The target was the DNA repair protein RecO from unclassified Elusimicrobiota, possibly a single domain of it.

Target sequence: MIQSVQAIILRAADAGDFAQKLTVYSRELGKFKANVAGVKKMASKLRSLAQPFAESRLQIYLHGTVRAGVNDPGKLIGGEPLAVRPRLRSTLDRMVQAQVFCETLDTLTKTFYPNEAEYDLLAGTLQSLEETEFPLLVRLRSTLILLKILGYGLRHHPVWKAMPASDRNLLLRLGSWPAEEAVFSSDEAETLSHITQSYLALFLPMPLKSEMFMRKVAAA

Starting minibinder sequence: SKRAERIAKEVERLIEERGVDDMKDGVKVIAEVLILQLFGSGDDLLVIFDRAQAKVKEVKARKENQ

Predicted structure:
């Protein structure tokens, strides 16, 4: 069955012989896997649609109404781009923050479990990363919003009352940013990153690989 | 992954060709290649970084022995 979905590419991985395996987050179907065949002529258009962070109207072939496990992904057949976001790919910092957020969303969400708030957050986060001069702050705020959508809102967790009042105040300032035009020092941004990633780690099976890369880049 | 291997080899080639001996400049090479090449996973990013760092150390060691 061919499905038309509004979707964002979370991840693309090699699948051998010019083929790719995508993790896709769609508005209509939620997260799923899809293959891209490596045939040269058809693959050139499909490769454009298969870029990480690309947002498109995709045509996906899915086997029947009963979904197979992870062993039976869909097939990307075609589509039309909806958002290109070239500035998102123009600096390593923007690309890395997008990768960290996409990995976070991928780790915390179920396959074929659509949620419009998650989709809108994902699309809005990528657009904000495209436009911002502060990609880290965008990603940290979006991470906390994602956790709230998933039912793990930081202000309702016991860690909220247990943290220093200064940390709570910093998180509240991030929550009102950028509408309140809050200014964060580099030390404050580092503290926010530590708090957010420490809280996120409570819900992760293991550390995010793209965050480890980000830390290595910062230490260089 | 095969993608990570290809990107890492290009990063290593540029590090060697340009005589990059500092990892700050090594990160600039990584950024340059990744902006031109699409990449797809955090595991791939870590492989690319580690291989670039190893190549930078090799170049630095050769320059110190000249």
């Amino acid at each position: 069955m061919i499905q038309s979905v509004q979707a964002i590419i979370l991840r693309a991985a090699d699948a051998g012989d010019f083929a790719q395996k995508l993790t896709v987050y769609s508005r209509e179907l939620g997260k799923f896997k899809a293959n891209v065949a490596g045939v040269k002529k058809m693959a050139s258009k499909l490769r454009s649609l298969a870029q990480p962070f690309a947002e498109s109207r995709l045509q996906i072939y899915l086997h029947g109404t009963v979904r197979a496990g992870v062993n039976d992904p869909g097939k990307l057949i075609g589509g039309e781009p909806l958002a290109v976001r070239p500035r998102l790919r123009s600096t390593l910092d923007r690309m890395v923050q997008a990768q960290v957020f996409c990995e976070t969303l991928d780790t915390l969400t179920k396959t074929f479990y659509p949620n419009e708030a998650e989709y809108d957050l994902l699309a809005g986060t990528l657009q904000s990363l495209e436009e911002t001069e502060f990609p880290l702050l965008v990603r940290l705020r979006s991470t906390l919003i994602l956790l709230k959508i998933l039912g793990y809102g930081l202000r309702h967790h016991p860690v909220w009352k247990a943290m220093p009042a200064s940390d709570r105040n910093l998180l509240l300032r991030l929550g009102s940013w950028p509408a309140e035009e809050a200014v964060f020092s580099s030390d404050e941004a580092e503290t926010l990153s530590h708090i957010t990633q420490s809280y996120l780690a409570l819900f992760l099976p293991m550390p995010l690989k793209s965050e480890m890369f980000m830390r290595k880049v910062a230490a260089a | 992954s095969k993608r990570a291997e290809r990107i890492a080899k290009e990063v290593e080639r540029l590090i060697e060709e340009r005589g990059v001996d500092d990892m700050k400049d090594g990160v600039k090479v990584i950024a340059e290649v990744l902006i031109l090449q699409l990449f797809g996973s955090g595991d791939d990013l870590l492989v690319i970084f580690d291989r670039a760092q190893a190549k930078v150390k090799e170049v630095k060691a050769r320059k110190e022995n000249q």

All complexes were modeled, and every binding outcome drawn from them is a prediction rather than a measurement.

The first mutant combined two changes in the binder, D22N and A31E. D22, in a loop, had no lasting contact with the target, while A31, in helix 2, lay against target L92. The mutant ranked far better than the starting design and became the parent, the design on which further changes were made and judged. N22 still made no lasting contact, but E31 kept the packing on L92 and added a hydrogen bond to its backbone. That bond was the likely source of the gain, although a double change could not establish this.

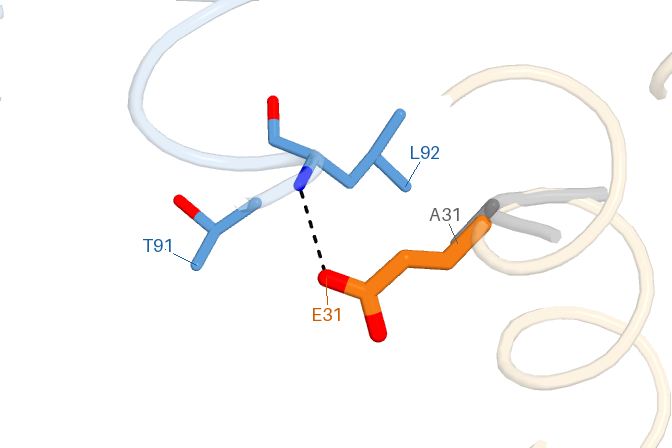
A31E beside target T91 and L92, with the old side chain in gray, the new one in orange and target residues in blue. The close-ups each come from a single predicted structure, whose polar contacts are dashed; the text goes by what most predictions agree on, which may be fewer bonds.

E31A removed the glutamate bonded to target L92 while leaving N22 in place. This mutant ranked far worse, so E31 stayed. Alanine still touched L92, and binder I35 picked up target T91, but the hydrogen bond was gone. The reversal tied the earlier gain to glutamate, whose carboxylate can accept a hydrogen bond from a backbone NH as a methyl group cannot.

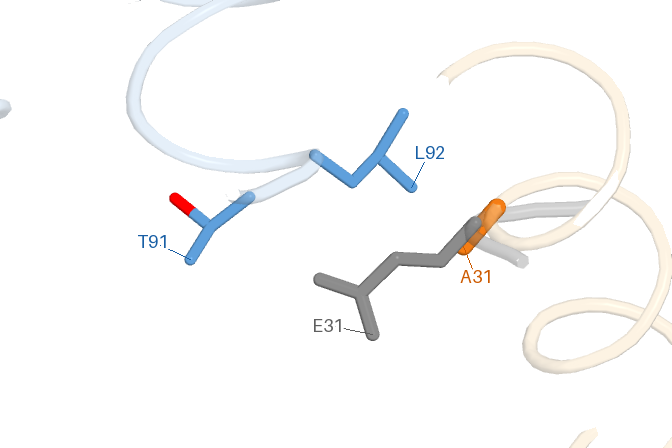
E31A with target T91 and L92.

S1T and G40A altered two loop residues. S1 had hydrogen-bonded to target D14, and G40 had grazed target L10, R11, A12, P52 and Q99. The pair ranked worse and was dropped. T1 only brushed D14, while A40 packed against P52 and bonded to Q99 through its backbone. Either the lost serine bond or the reduced flexibility at position 40 could have been responsible.

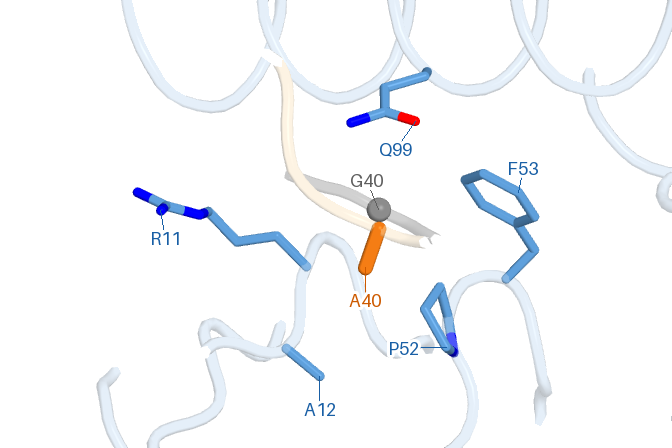
G40A among target R11, A12, P52, F53 and Q99.

F39M replaced a loop phenylalanine whose backbone hydrogen-bonded to target Q99. The ranking hardly moved, and the parent was kept. M39 made only glancing contact with target P52 and Q99, suggesting that neither the ring nor that bond was essential.

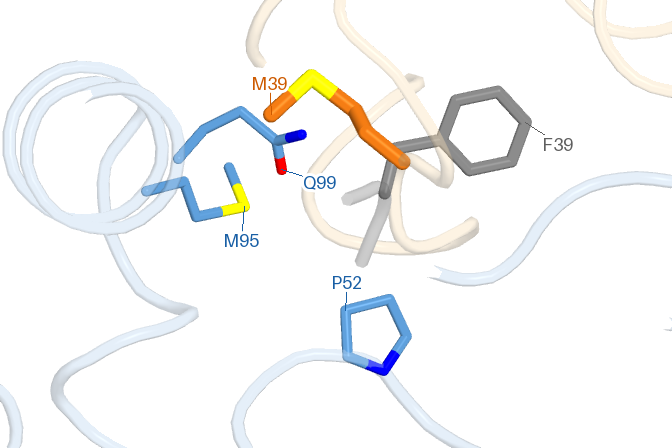
F39M with target P52, M95 and Q99.

I30H changed a helix 2 residue that only skimmed target F213. It ranked far worse and was discarded. The mutant could not be placed on the target with confidence, so its contacts offered no explanation. A polar ring may have disturbed hydrophobic packing that held the binder's helices in position.

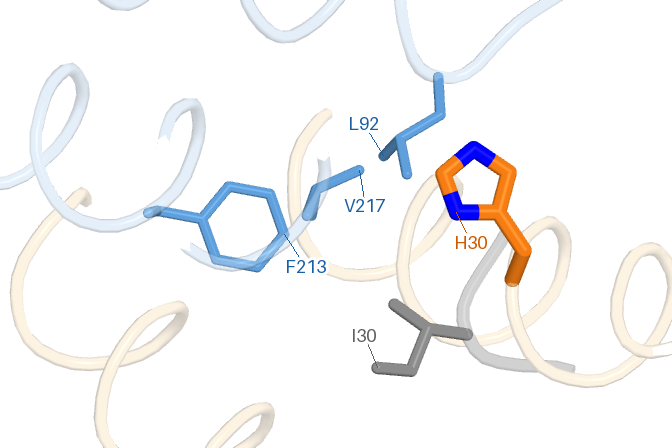
I30H overlaid on the parent's pose, with target L92, F213 and V217.

L36K, also in helix 2, replaced a leucine with no persistent target contact. The mutant ranked better and took over as parent. K36 stayed clear of the target too, although binder R3 gained a hydrogen bond to target Q20. The effect was presumably indirect, and the contacts did not reveal how it arose.

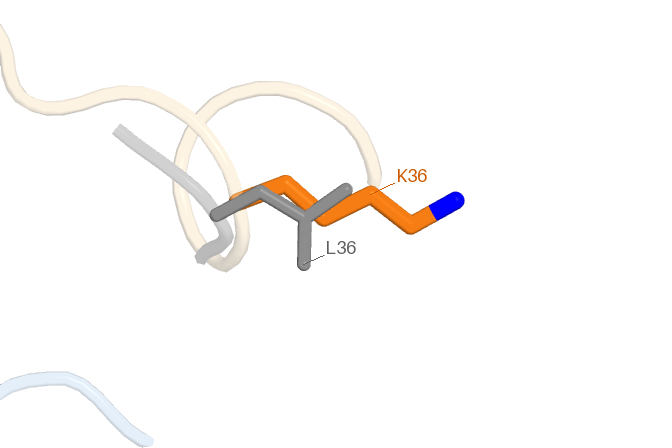
L36K, with no target residue near enough to be drawn.

F49W enlarged a helix 3 ring that rested on target F213, K216 and V217. This change ranked better and was carried forward. W49 met the same residues, and its broader ring probably covered this helical, largely nonpolar surface more fully. Elsewhere, binder L38 shifted from target Q51 to P52, F53 and M95. Binder M23 lost touch with target A220, and binder D50 gave up its salt bridge to target K216.

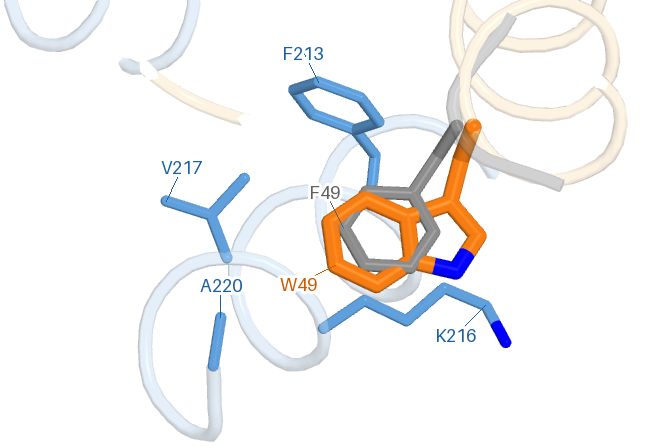
F49W with target F213, K216, V217 and A220.

D43N and L46F were made together in helix 3. D43 had formed salt bridges with target R11 and K209, and L46 had nestled against target K209, M212, F213 and K216. Their mutant ranked far worse, and neither was kept. Neutral N43 lost the salt bridges, F46 lost K209, and binder V27 came away from target V217. Both the missing charge and the bulkier ring were plausible causes.

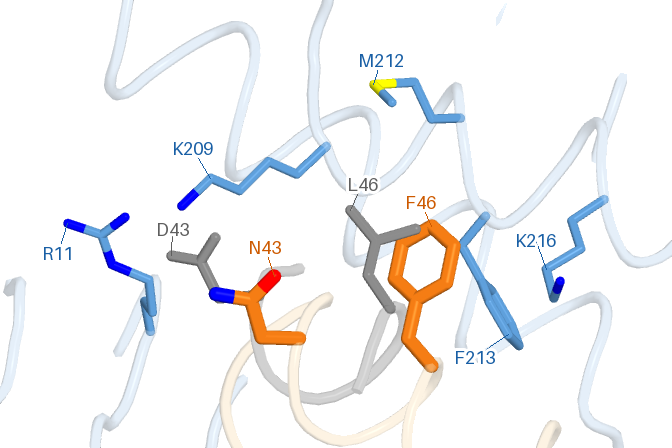
L46F and D43N with target R11, K209, M212, F213 and K216.

W49D put a short, acidic side chain in place of the tryptophan covering target F213, K216 and V217. It ranked far worse and was rejected. D49 reached F213 and K216 but not V217, and binder L38 slipped back to target Q51. The salt bridge from binder D50 to K216 returned without rescuing the mutant. With tryptophan ahead of phenylalanine and aspartate well behind tryptophan, the site appeared to reward nonpolar area.

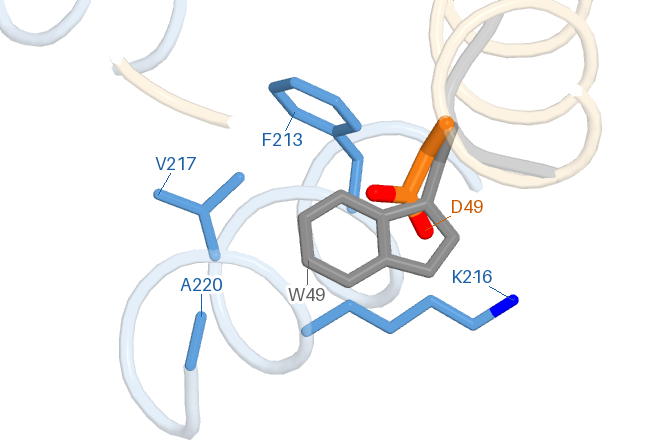
W49D with target F213, K216, V217 and A220.

I35S shortened a helix 2 residue that leaned on target S90. Mutant and parent ranked about equally, so isoleucine remained. S35 only grazed target R89 and M95, which implied that the original packing had contributed little.

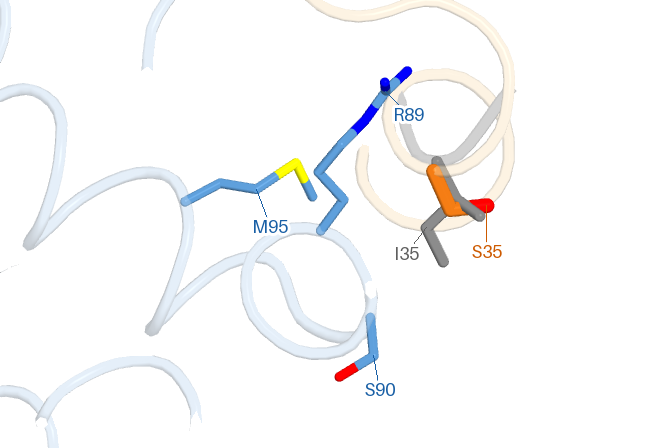
I35S with target R89, S90 and M95.

F39P returned to the loop phenylalanine, which in the current parent packed against target F53, M95 and Q99. Again the ranking was essentially level, and the parent stood. P39 touched M95 and made a backbone hydrogen bond to Q99. Since both methionine and proline were tolerated, this position seemed not to need an aromatic side chain.

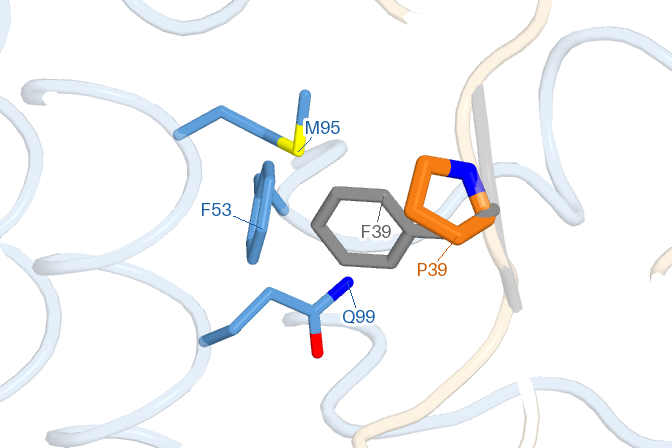
F39P with target F53, M95 and Q99.

E31D took one methylene from the glutamate that packed on target L92 and bonded to its backbone. The mutant ranked far worse and was set aside. D31 kept both interactions, but binder S41 lost target R11 and binder L45 lost target S210. The shorter side chain may have made its bond only by pulling the binder out of position elsewhere. The same charge and bonding partner were evidently not enough.

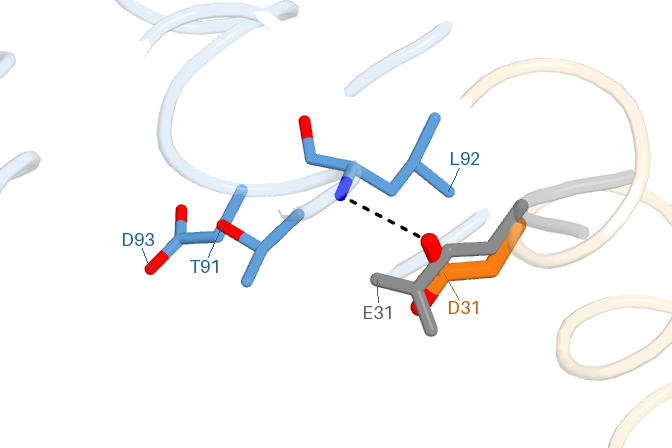
E31D with target T91, L92 and D93.

L46W tested the leucine lying against target K209, M212, F213 and K216, this time as a single change. It ranked far worse, and leucine was retained. Like F46 before it, W46 lost K209, and binder V27 left target V217. Binder K2 and R3 also lost their bonds to target D14 and Q20, respectively. A large ring probably fitted this site poorly and displaced the binder, although one had been welcome a helical turn away at position 49.

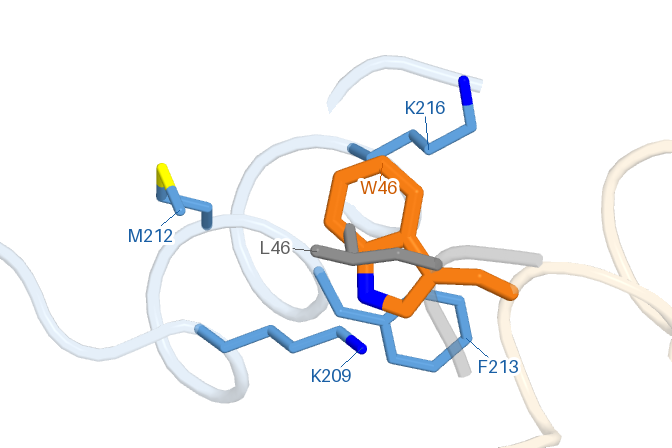
L46W with target K209, M212, F213 and K216.

E31Y exchanged the glutamate at target L92 for an aromatic residue. This too ranked far worse and went no further. Y31 bonded to the backbones of target R89 and S90 and spread over S90, T91, L92 and M95, but lost the L92 backbone bond. Binder I35 and L38 also gave up some packing. Together with the alanine and aspartate results, this suggested that the site needed a carboxylate at the right reach, and that wider contact was no substitute.

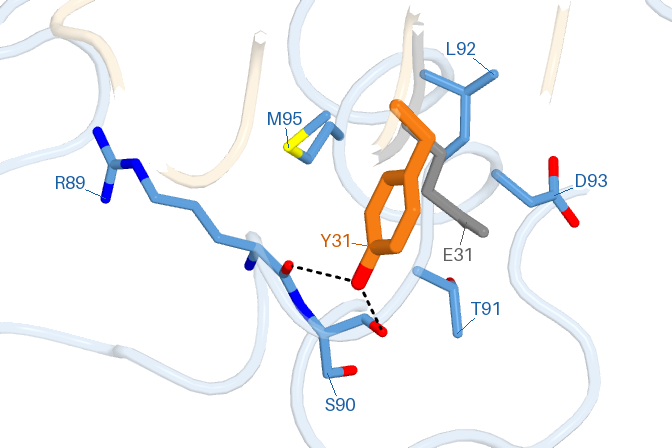
E31Y with target R89, S90, T91, L92, D93 and M95.

L38S and D43H changed the loop leucine packed against target P52, F53, R89 and M95, and the aspartate paired with target R11 and K209. The mutant ranked on a par with the parent and was not adopted. S38 hydrogen-bonded to target Q51 and R89, while H43 barely reached K209. The new bonds may have offset the losses, or the lost contacts may have mattered little. In this combination, at least, the salt bridges were dispensable.

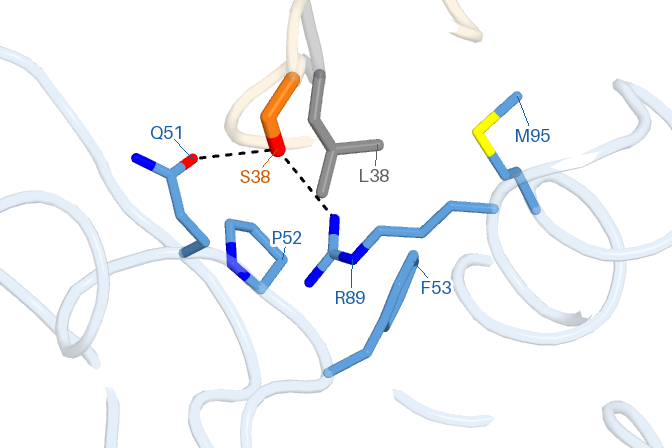
L38S with target Q51, P52, F53, R89 and M95.

L38Y and F39L altered neighboring loop residues that shared target F53 and M95, with L38 also touching P52 and R89, and F39 touching Q99. This pair ranked worse, leaving the parent in place. Y38 lay against target Q51 and R89, and L39 kept only Q99, so neither covered F53 or M95. The tolerance already seen at position 39 made tyrosine the likelier cause, but the changes were not tested separately.

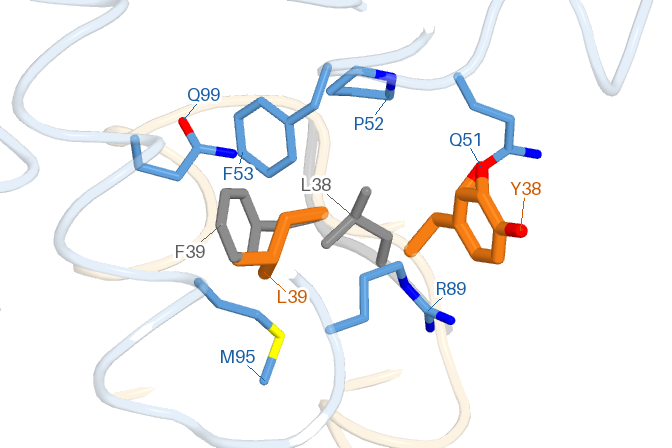
L38Y and F39L with target Q51, P52, F53, R89, M95 and Q99.

V27A and D43F replaced the helix 2 valine resting on target V217 and the aspartate bridging target R11 and K209. The mutant ranked far worse and was abandoned. A27 merely brushed target L92, and F43 sat among target R11, E103 and K209. Lost valine packing, a nonpolar ring amid charged residues, or both could explain the drop.

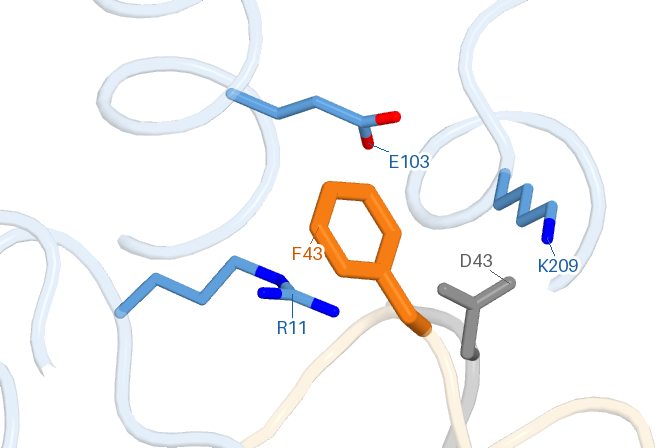
D43F with target R11, E103 and K209.

R3F substituted a helix 1 arginine that hydrogen-bonded to target Q20 and Q51. It ranked far worse, and the arginine stayed. No reliable bound arrangement emerged, so the reason could only be inferred. A phenyl ring cannot donate the hydrogen bonds that arginine had offered to these glutamines.

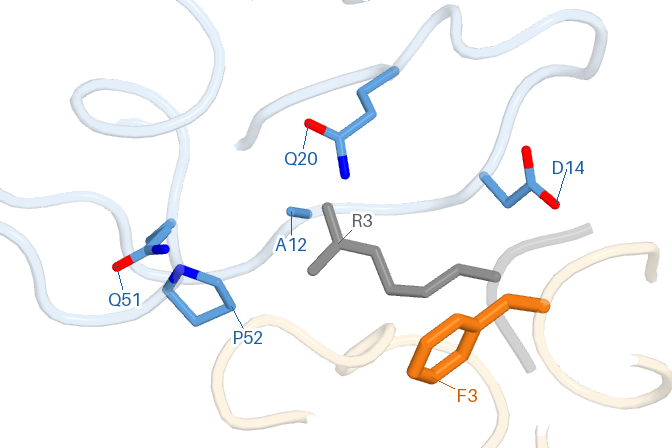
R3F overlaid with target A12, D14, Q20, Q51 and P52.

The best design overall carried D22N, A31E, L36K and F49W. It ranked far better than the start, and its interface was predicted with confidence.

Final sequence: SKRAERIAKEVERLIEERGVDNMKDGVKVIEEVLIKQLFGSGDDLLVIWDRAQAKVKEVKARKENQ

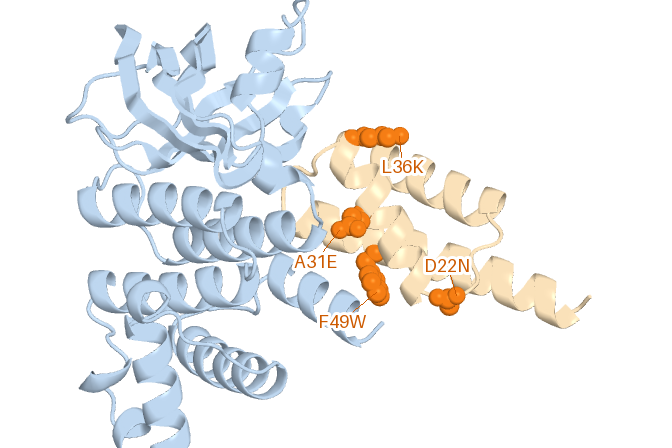
The final complex, with the target in pale blue, the binder in pale orange and the side chains that differ from the start as orange spheres.

For this target, the predictions favored glutamate at binder position 31, reaching the backbone of target L92, over alanine, aspartate or tyrosine. On the target helix spanning K209 to V217, they favored a broad aromatic side chain at binder position 49 and a compact leucine at 46. They also favored keeping arginine at binder position 3, facing target Q20 and Q51, and isoleucine at 30. Lysine was preferred to leucine at 36, away from the target.

Support for binder S1, V27, L38, G40 and D43 was less certain, because each was changed only alongside another residue, while positions 35 and 39 tolerated the single changes tried. The predictions argued against a large ring at binder position 46, a short acid at 49, histidine at 30 and phenylalanine at 3. Added contacts did not help when they came at the expense of the existing fit.